# Designing a minibinder against Coprothermobacter RimM

The binder covered a stretch of helical surface and neighbouring strands on the 16S rRNA processing protein RimM from Coprothermobacter, where aliphatic side chains lay among charged and polar ones. Every structure and outcome here was computed, and none was measured.

Target sequence, possibly a single domain of RimM: MQVKRNVVVKGIVTPWLKEDLKSKANALIKQTEIEMQTLERQLRQLSVMVPGENDAQKNLVRQQLQMELNDRETLVRQLRSDMANIDKLEDGEEVVYAVLEGYVEVQPGDRFEEKVNKAEIVIKDGEVVELRNA

Starting sequence of the 71-residue minibinder: SRFERAKERLPSSRGFLASLESHGDDLDAIEAALEERVAATPGVFEAAFKILLRQFRRAAREIEREEREER

A model of the two together, with the target as the first chain:
């Protein structure tokens, strides 16, 4: 019987993995900073509108834009902290790299938890080096 | 589509959301799948992914509200 399961991909920490994780974090930072520039422009446009017209509605929009901007600033700070912490990982450690969905054949005699809940793929330098509970 | 509208509001989340296209336009199912991934095995970016999940939840609620107002 085919059963859907999660498959955790773990990466062995190497210089390659550290650089790959930093590259992904940096790409997300750059995209988030572009979004922040747009939000900042929209906030400036609201600040030059004539006072007294639709003030309650303008305040709601301003608050929403400010909240969106604050969230992105928080994300960038978190990603920069994560990048600094990547350098502290010990070579040879395993870290979660991805979670995938897959299907597995389940038969009488299988150990259910191992078959359905403990599937892992281990990669090193981008190469699959081990399959657990495959 | 709802999923495309969410991606437009969250361009930085496109990679985070891309693997979930199989859930179609069911934003609640997509949110549940994201929650499960964030919770199942903490990774290097766990805290950052929680922030992205919060952003998705807000976008999803806004899209659903807009659809109700269009009716």
């Amino acid at each position: 019987m085919q059963v859907k399961r999660n498959v955790v991909v773990k990466g062995i920490v190497t210089p390659w993995l550290k650089e790959d994780l930093k590259s992904k974090a940096n790409a997300l930072i750059k995209q988030t900073e572009i979004e922040m520039q747009t939000l900042e422009r929209q906030l400036r446009q609201l600040s030059v509108m004539v006072p007294g017209e639709n003030d309650a509605q303008k305040n709601l929009v301003r608050q929403q834009l400010q909240m969106e901007l604050n969230d992105r600033e928080t994300l960038v700070r978190q990603l920069r902290s994560d990048m600094a912490n990547i350098d502290k990982l010990e070579d040879g450690e395993e870290v979660v790299y991805a979670v995938l969905e897959g299907y597995v054949e389940v038969q009488p005699g299988d150990r259910f938890e191992e078959k359905v809940n403990k599937a892992e793929i281990v990669i090193k330098d981008g190469e699959v080096v081990e399959l657990r509970n495959a | 589509s709802r999923f495309e509208r969410a991606k437009e509001r969250l361009p930085s989340s496109r990679g985070f959301l891309a693997s979930l296209e199989s859930h179609g336009d069911d934003l609640d199912a997509i949110e549940a799948a994201l929650e499960e991934r964030v919770a199942a095995t903490p990774g290097v970016f766990e805290a950052a992914f929680k922030i992205l999940l919060r952003q998705f939840r807000r976008a999803a609620r806004e899209i659903e509200r807009e659809e109700r107002e269009e009716r």

Each variant was built on the incumbent, the best design up to that point, and compared with it. Substitutions always refer to the binder.

## 1. G43V/I51T/L52R/R58N

The binder's loop residue G43 grazed target V96. In helix 4, I51 lay against target T74, L75 and Q78, and L52 against L75. R58 touched target M67 and formed salt bridges with E68 and D71, though it sat near the like-charged R72.

The predicted call on this variant was much worse, and the starting design stayed. No reliable pose emerged. Polar side chains around target L75 and the loss of the salt bridges were both plausible causes, but their effects could not be separated.

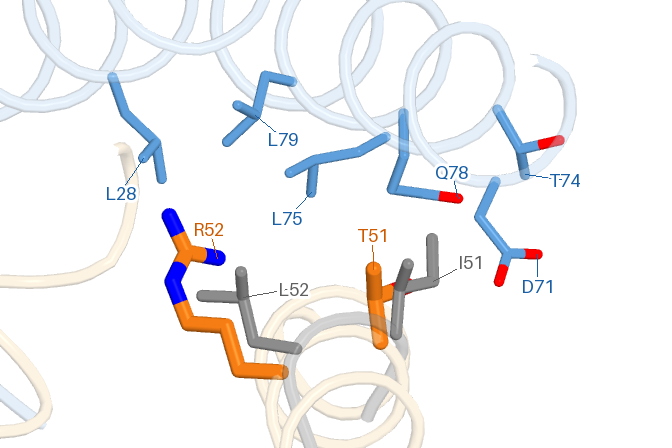
L52R and I51T overlaid on the earlier pose near target T74, L75 and Q78, with old side chains gray, new ones orange and target residues blue. Throughout, dashed lines are the polar contacts of just the one model drawn; the discussion ignores those that don't recur across predictions.

## 2. Q55M

Q55, in binder helix 4, made only glancing contact with target D71, R72 and L75.

Q55M appeared beneficial to predicted binding and was carried forward. M55 settled against target D71 and R72, and binder F45 gained contact with target L79. Charged side chains have nonpolar stems, and a flexible methionine probably covered these better than a glutamine amide did.

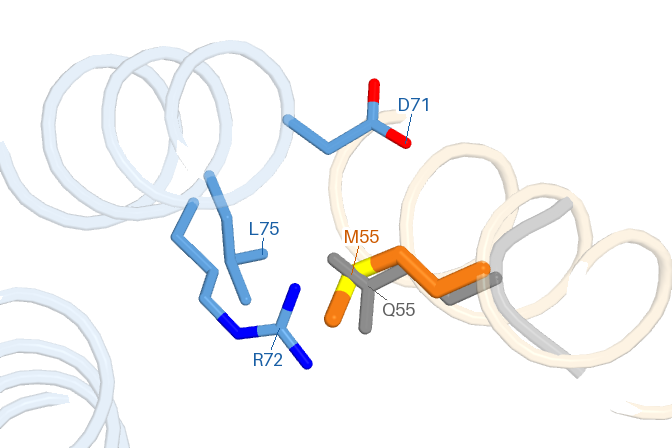
Q55M beside target D71, R72 and L75.

## 3. F45Y/E46R/M55Y/E62R

The binder's loop residue F45 rested on target L21, A25, L79 and D82. In helix 4, E46 had no lasting target contact, M55 lay on target D71 and R72, and E62 hydrogen-bonded to target Q64 near the like-charged E68.

Once these substitutions were introduced, the design became a far weaker binder in the prediction and was dropped. It could not be placed with confidence. A tyrosine hydroxyl may have suited the largely nonpolar patch around position 45 poorly, although any of the substitutions could have contributed.

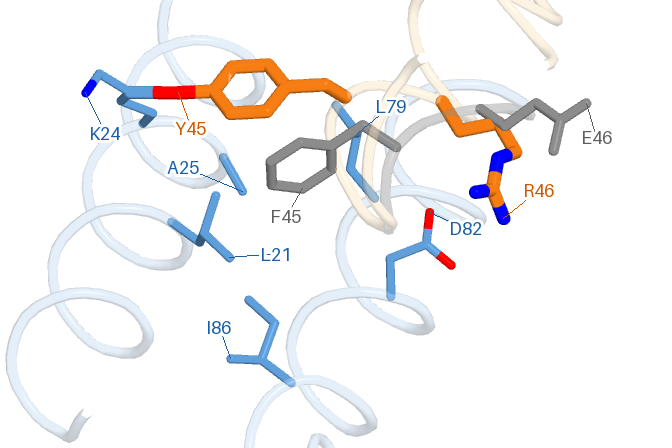
F45Y and E46R with target L21, A25, L79 and D82.

## 4. L10R/E62Y

L10, in a binder loop, brushed target E35 and R72. Binder E62 still held its hydrogen bond to target Q64, close to E68.

Relative to the incumbent, predicted binding deteriorated sharply, and neither substitution was kept. With no trustworthy pose, there were no new contacts to explain the loss or to assign it to either position.

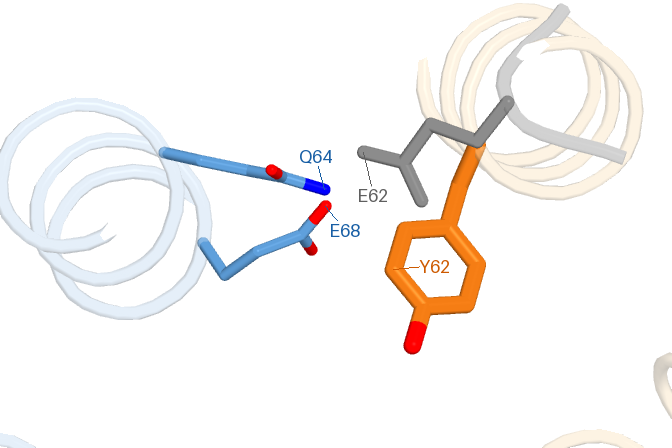
E62Y overlaid on the earlier pose, beside target Q64 and E68.

## 5. H23F/R37A/F45N/M55Y

The binder's loop residue H23 lightly touched target K4 and E101, and R37 in helix 3 skimmed target V99. Binder F45 occupied the patch around target L21, while M55 covered target D71 and R72.

What this set did, basically, was leave predicted binding as it was, so the incumbent stayed. The pose, however, was different. F23 lay on target V99, L100 and E101, A37 on V8, and Y55 on L28. N45 met target L89 and V95 and made a backbone-to-backbone hydrogen bond with V96. These contacts may have made up for those lost, so the tie did not show that F45 was dispensable in the original pose.

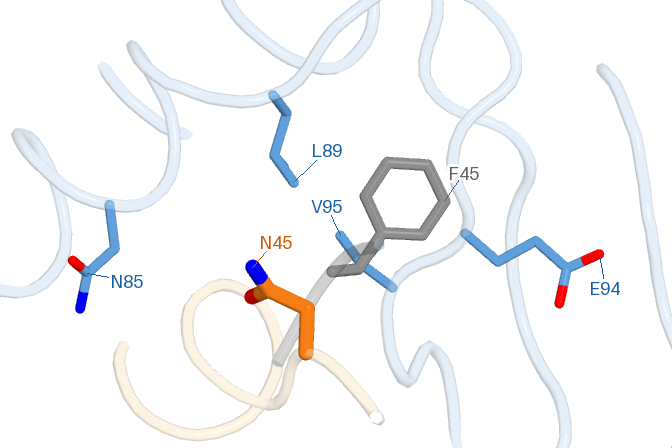
F45N with target N85, L89, E94 and V95, the old binder overlaid on the variant's pose.

## 6. S13L/V44L/F49L/E62Y

S13 in binder helix 2 and F49 in helix 4 had no persistent target contacts. The loop residue V44 touched target D82, I86 and L89, and E62 was hydrogen-bonded to target Q64.

The predicted call was better, and this variant became the incumbent. L44 contacted target D82 and I86, Y62 lay against Q64, and L13 and L49 stayed clear of the target. Binder S12 lost contact with target Q31 and T32. Removing a negative charge near target E68 may have helped, as may changes within the binder, but no substitution was isolated. E62Y, also present in variant 4, was evidently acceptable in this company.

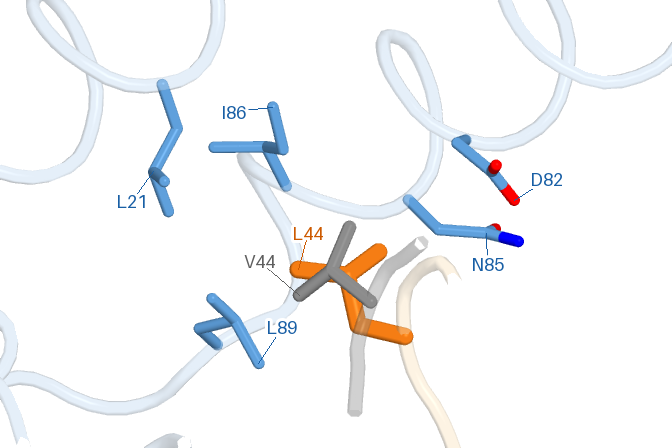
V44L among target D82, N85, I86 and L89.

## 7. L10R/E36D

Binder L10 had only marginal contact with target E35 and R72. E36, in binder helix 3, hydrogen-bonded to N6 on a target strand.

The pair appeared strongly detrimental to predicted binding and was discarded. No dependable pose was found. Arginine might have been repelled by target R72, or the shorter aspartate might have fallen short of N6, but this variant could establish neither.

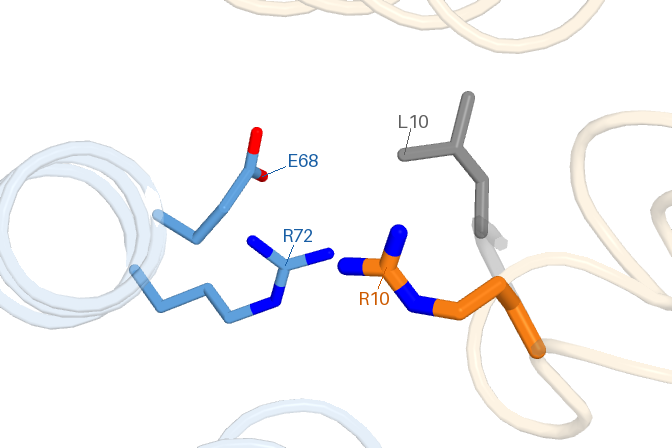
L10R overlaid on the earlier pose, near target E68 and R72.

## 8. P11H/R37Y/T41L/F45M

P11, in binder helix 2, sat against target Q31 and E35. R37 touched target V99, the loop residue T41 touched V96, and F45 lay on L21, A25, L79 and D82.

With these substitutions in place, the design became a much weaker binder by prediction, and the incumbent stood. The complex had no convincing arrangement. Losing both the rigid proline and the flat aromatic ring could have loosened separate parts of the interface, though the cause remained unresolved.

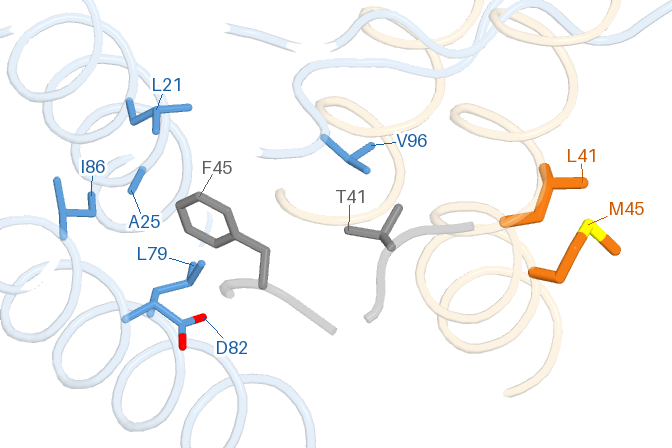
F45M and T41L overlaid on the earlier pose, with target L21, A25, L79, D82 and V96.

## 9. A40K/R54H

A40, in binder helix 3, just reached target V96 and V99. R54, in helix 4, formed a salt bridge with target D71.

Against the incumbent, modelled binding deteriorated, and the pair was not kept. K40 touched target N6 and V8 and hydrogen-bonded to the backbone of N117, while H54 made a hydrogen bond to D71. Binder R58 gained a hydrogen bond to the backbone of target M67, but binder F45 and A48 both lost target L79. The new polar contacts probably did not repay the lost salt bridge and nonpolar packing.

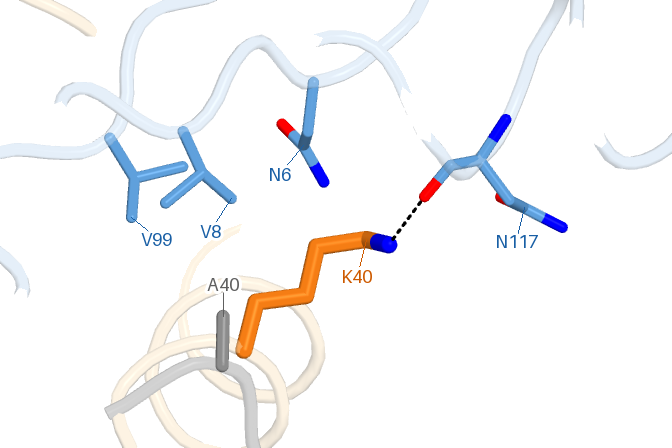
A40K with target N6, V8, V99 and N117.

## 10. A6L/L10R

A6, in binder helix 1, made no regular contact with the target. Binder L10 still only skirted target E35 and R72.

The effect of the pair was to boost predicted binding, and both substitutions were carried forward. R10 formed a salt bridge with target E68 despite lying near R72, while L6 remained off the interface. Binder L44 gained target N85 and M55 gained L75. Binder F45 lost target A25 and L79, and R58 was no longer close to R72.

The salt bridge offered a likely benefit, but L10R had also been in variants 4 and 7. Its value therefore seemed to depend on the surrounding sequence, perhaps on L6 steadying this part of the binder.

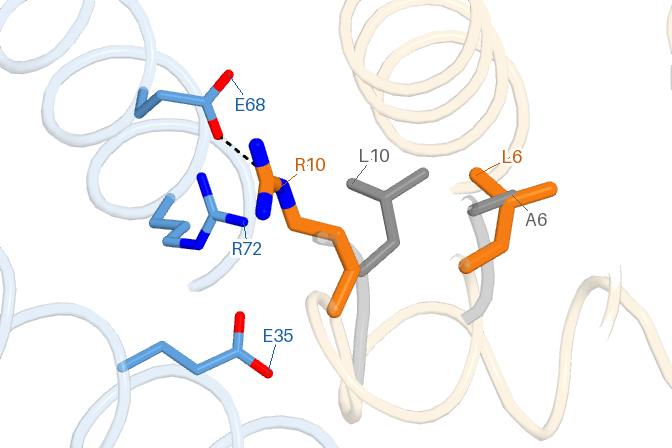
L10R and A6L with target E35, E68 and R72.

## 11. P11R/S12E/L44Q/I51L

In binder helix 2, P11 touched target Q31 and E35, and S12 hydrogen-bonded to E35 through both backbone and side chain. Binder L44 rested on target D82 and N85, and I51 on T74, L75 and Q78.

The computed call was far worse, so the incumbent remained. The variant had no credible pose. One suspect among several was S12E, which replaced a hydrogen-bond donor with a negative charge beside the acidic target E35.

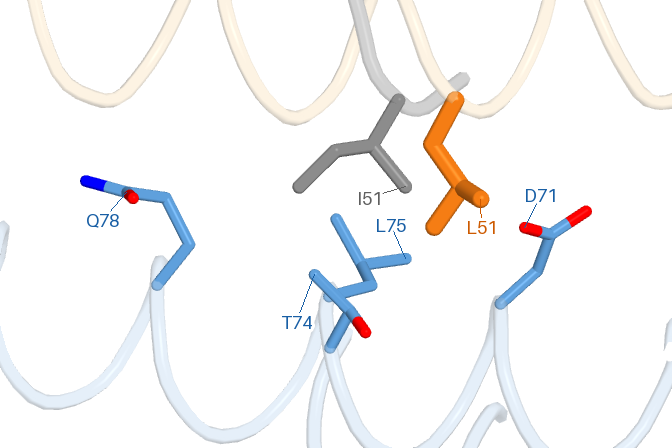
I51L overlaid on the earlier pose, with target D71, T74, L75 and Q78.

## 12. A47G

A47, in binder helix 4, rested its methyl group against target Q78.

A47G appeared inconsequential for predicted binding and was not adopted. G47 kept only a faint contact with Q78. Since this substitution was made alone, the methyl group seemed to contribute little.

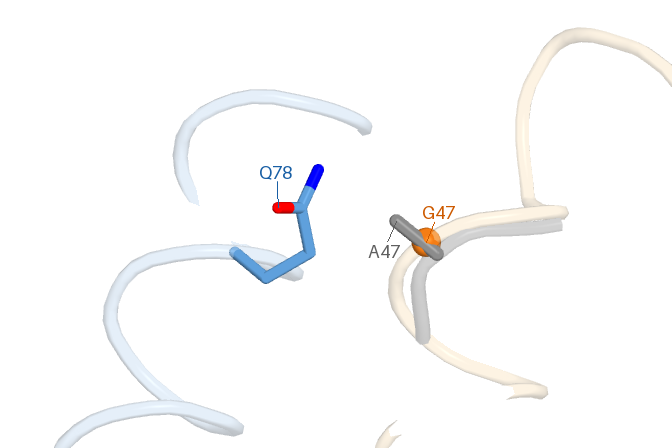
A47G beside target Q78.

## 13. E36D

Binder E36 reached from helix 3 to hydrogen-bond with target N6.

Once E36D was introduced, the design was predicted to be neither a tighter nor a weaker binder, and E36 was retained. D36 preserved the hydrogen bond, and binder H23 gained packing against target E101. Either length of acidic side chain apparently served here.

This variant differed from variant 7 only by A6L, yet fared far better. That pointed to an important indirect role for L6 in this background, although target contacts did not reveal the mechanism.

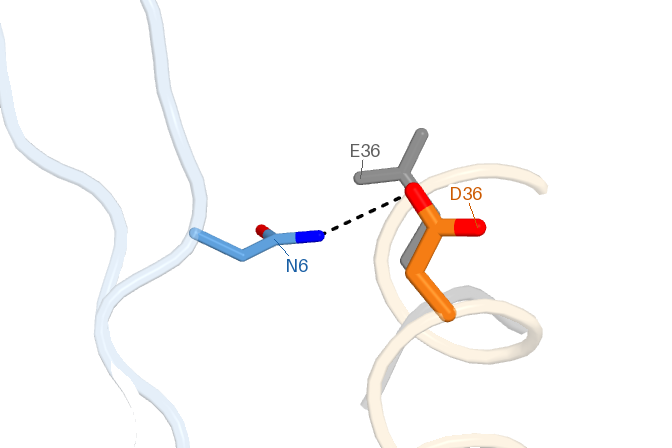
E36D beside target N6.

## 14. S12D/A40Q

Binder S12 made its backbone and side-chain hydrogen bonds to target E35, and binder A40 lay against target V99.

Compared with the incumbent, expected binding deteriorated severely, and the variant was set aside. Its placement on the target was uncertain. As in variant 11, an acid at position 12 may have repelled E35, but a larger, polar glutamine against V99 could also have been responsible.

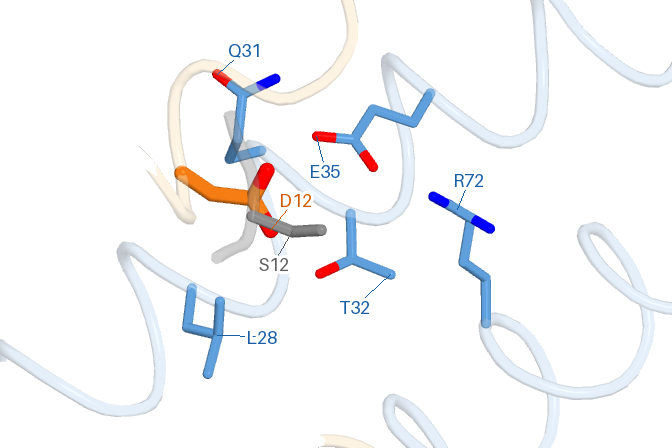
S12D overlaid on the earlier pose, with target Q31, T32, E35 and R72.

## 15. A40T/F45S

Binder A40 contacted target V99, and the ring of binder F45 lay on target L21 and D82.

What the pair did was greatly reduce predicted binding, and it was not carried forward. The binder took a different pose, in which T40 had no stable target contact and S45 only grazed target L89, E94 and V95. As in variant 5, a small polar residue at position 45 accompanied a change of pose, but here little seemed to replace the lost packing. The share due to A40T was unknown.

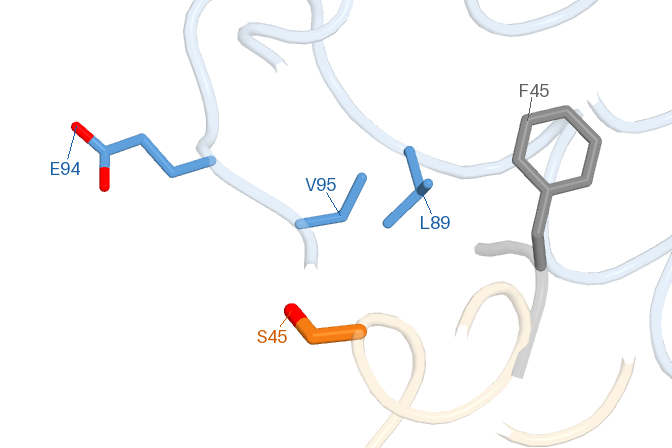
F45S with target L89, E94 and V95, the old binder overlaid on the variant's pose.

## 16. P11I/H23F/A47L/R65K

Binder P11 sat on target Q31 and E35, and H23 now hydrogen-bonded to target E101. In helix 4, A47 touched target Q78, and R65 brushed Q64.

The predicted call was much worse, leaving the incumbent in place. No well-defined pose was obtained. Phenylalanine could not keep the hydrogen bond to E101, leucine may have crowded Q78, and the proline was gone, but none of these effects was isolated.

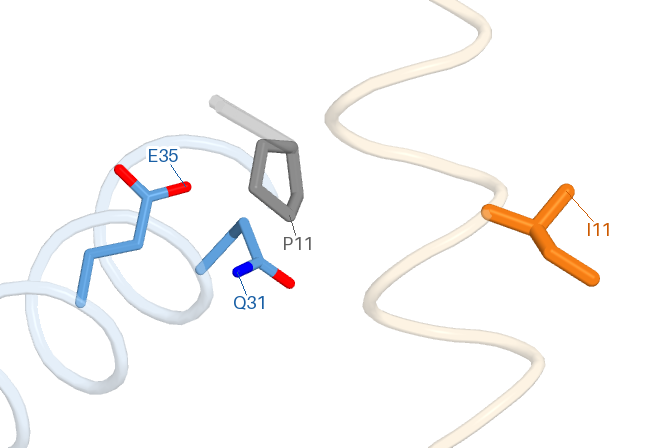
P11I overlaid on the earlier pose, beside target Q31 and E35.

## The resulting design and what the target favored

Variant 10 was the best overall, carrying A6L/L10R/S13L/V44L/F49L/Q55M/E62Y. Its predicted binding was far better than that of the starting design, and its interface was modelled with confidence.

Final sequence: SRFERLKERRPSLRGFLASLESHGDDLDAIEAALEERVAATPGLFEAALKILLRMFRRAARYIEREEREER

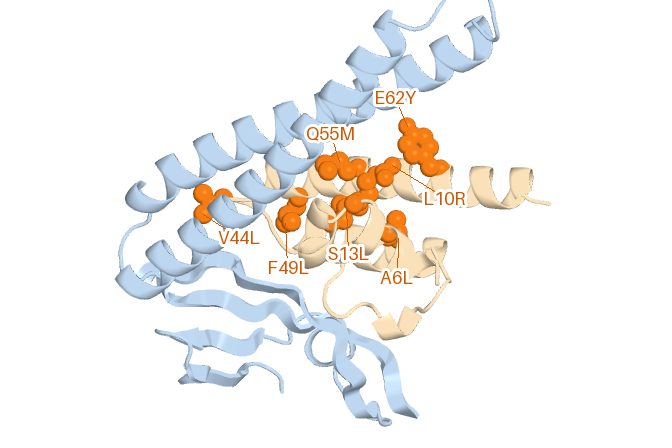
The whole final complex, with the target pale blue, the binder pale orange and side chains that differ from the start as orange spheres.

The predictions favored a binder helix 4 that combined nonpolar packing with positive charge. I51, L52 and M55 gathered around target L75, with methionine at 55 the only substitution to bring a gain when made alone. R54 and R58 paired with target D71, and Y62 covered Q64 and E68. In the preceding loop, the hydrophobic L44 lay on target D82 and N85, and F45 on L21 and D82.

Nearer the binder's N terminus, the predictions favored R10 facing target E68 when accompanied by L6, followed by P11 and a small hydrogen-bond donor, S12, at target E35. Along the target's strands, either acid at binder position 36 reached N6, R37 and the small A40 met V99, T41 met V96, and H23 bonded to E101. Binder position 47 accepted alanine or glycine.

The changes to avoid, on these predictions, were acids at binder position 12, larger residues at 40, polar residues at 51 and 52, and the loss of P11, F45 or the arginines facing target D71. These cautions were tentative, because each came from variants with several substitutions.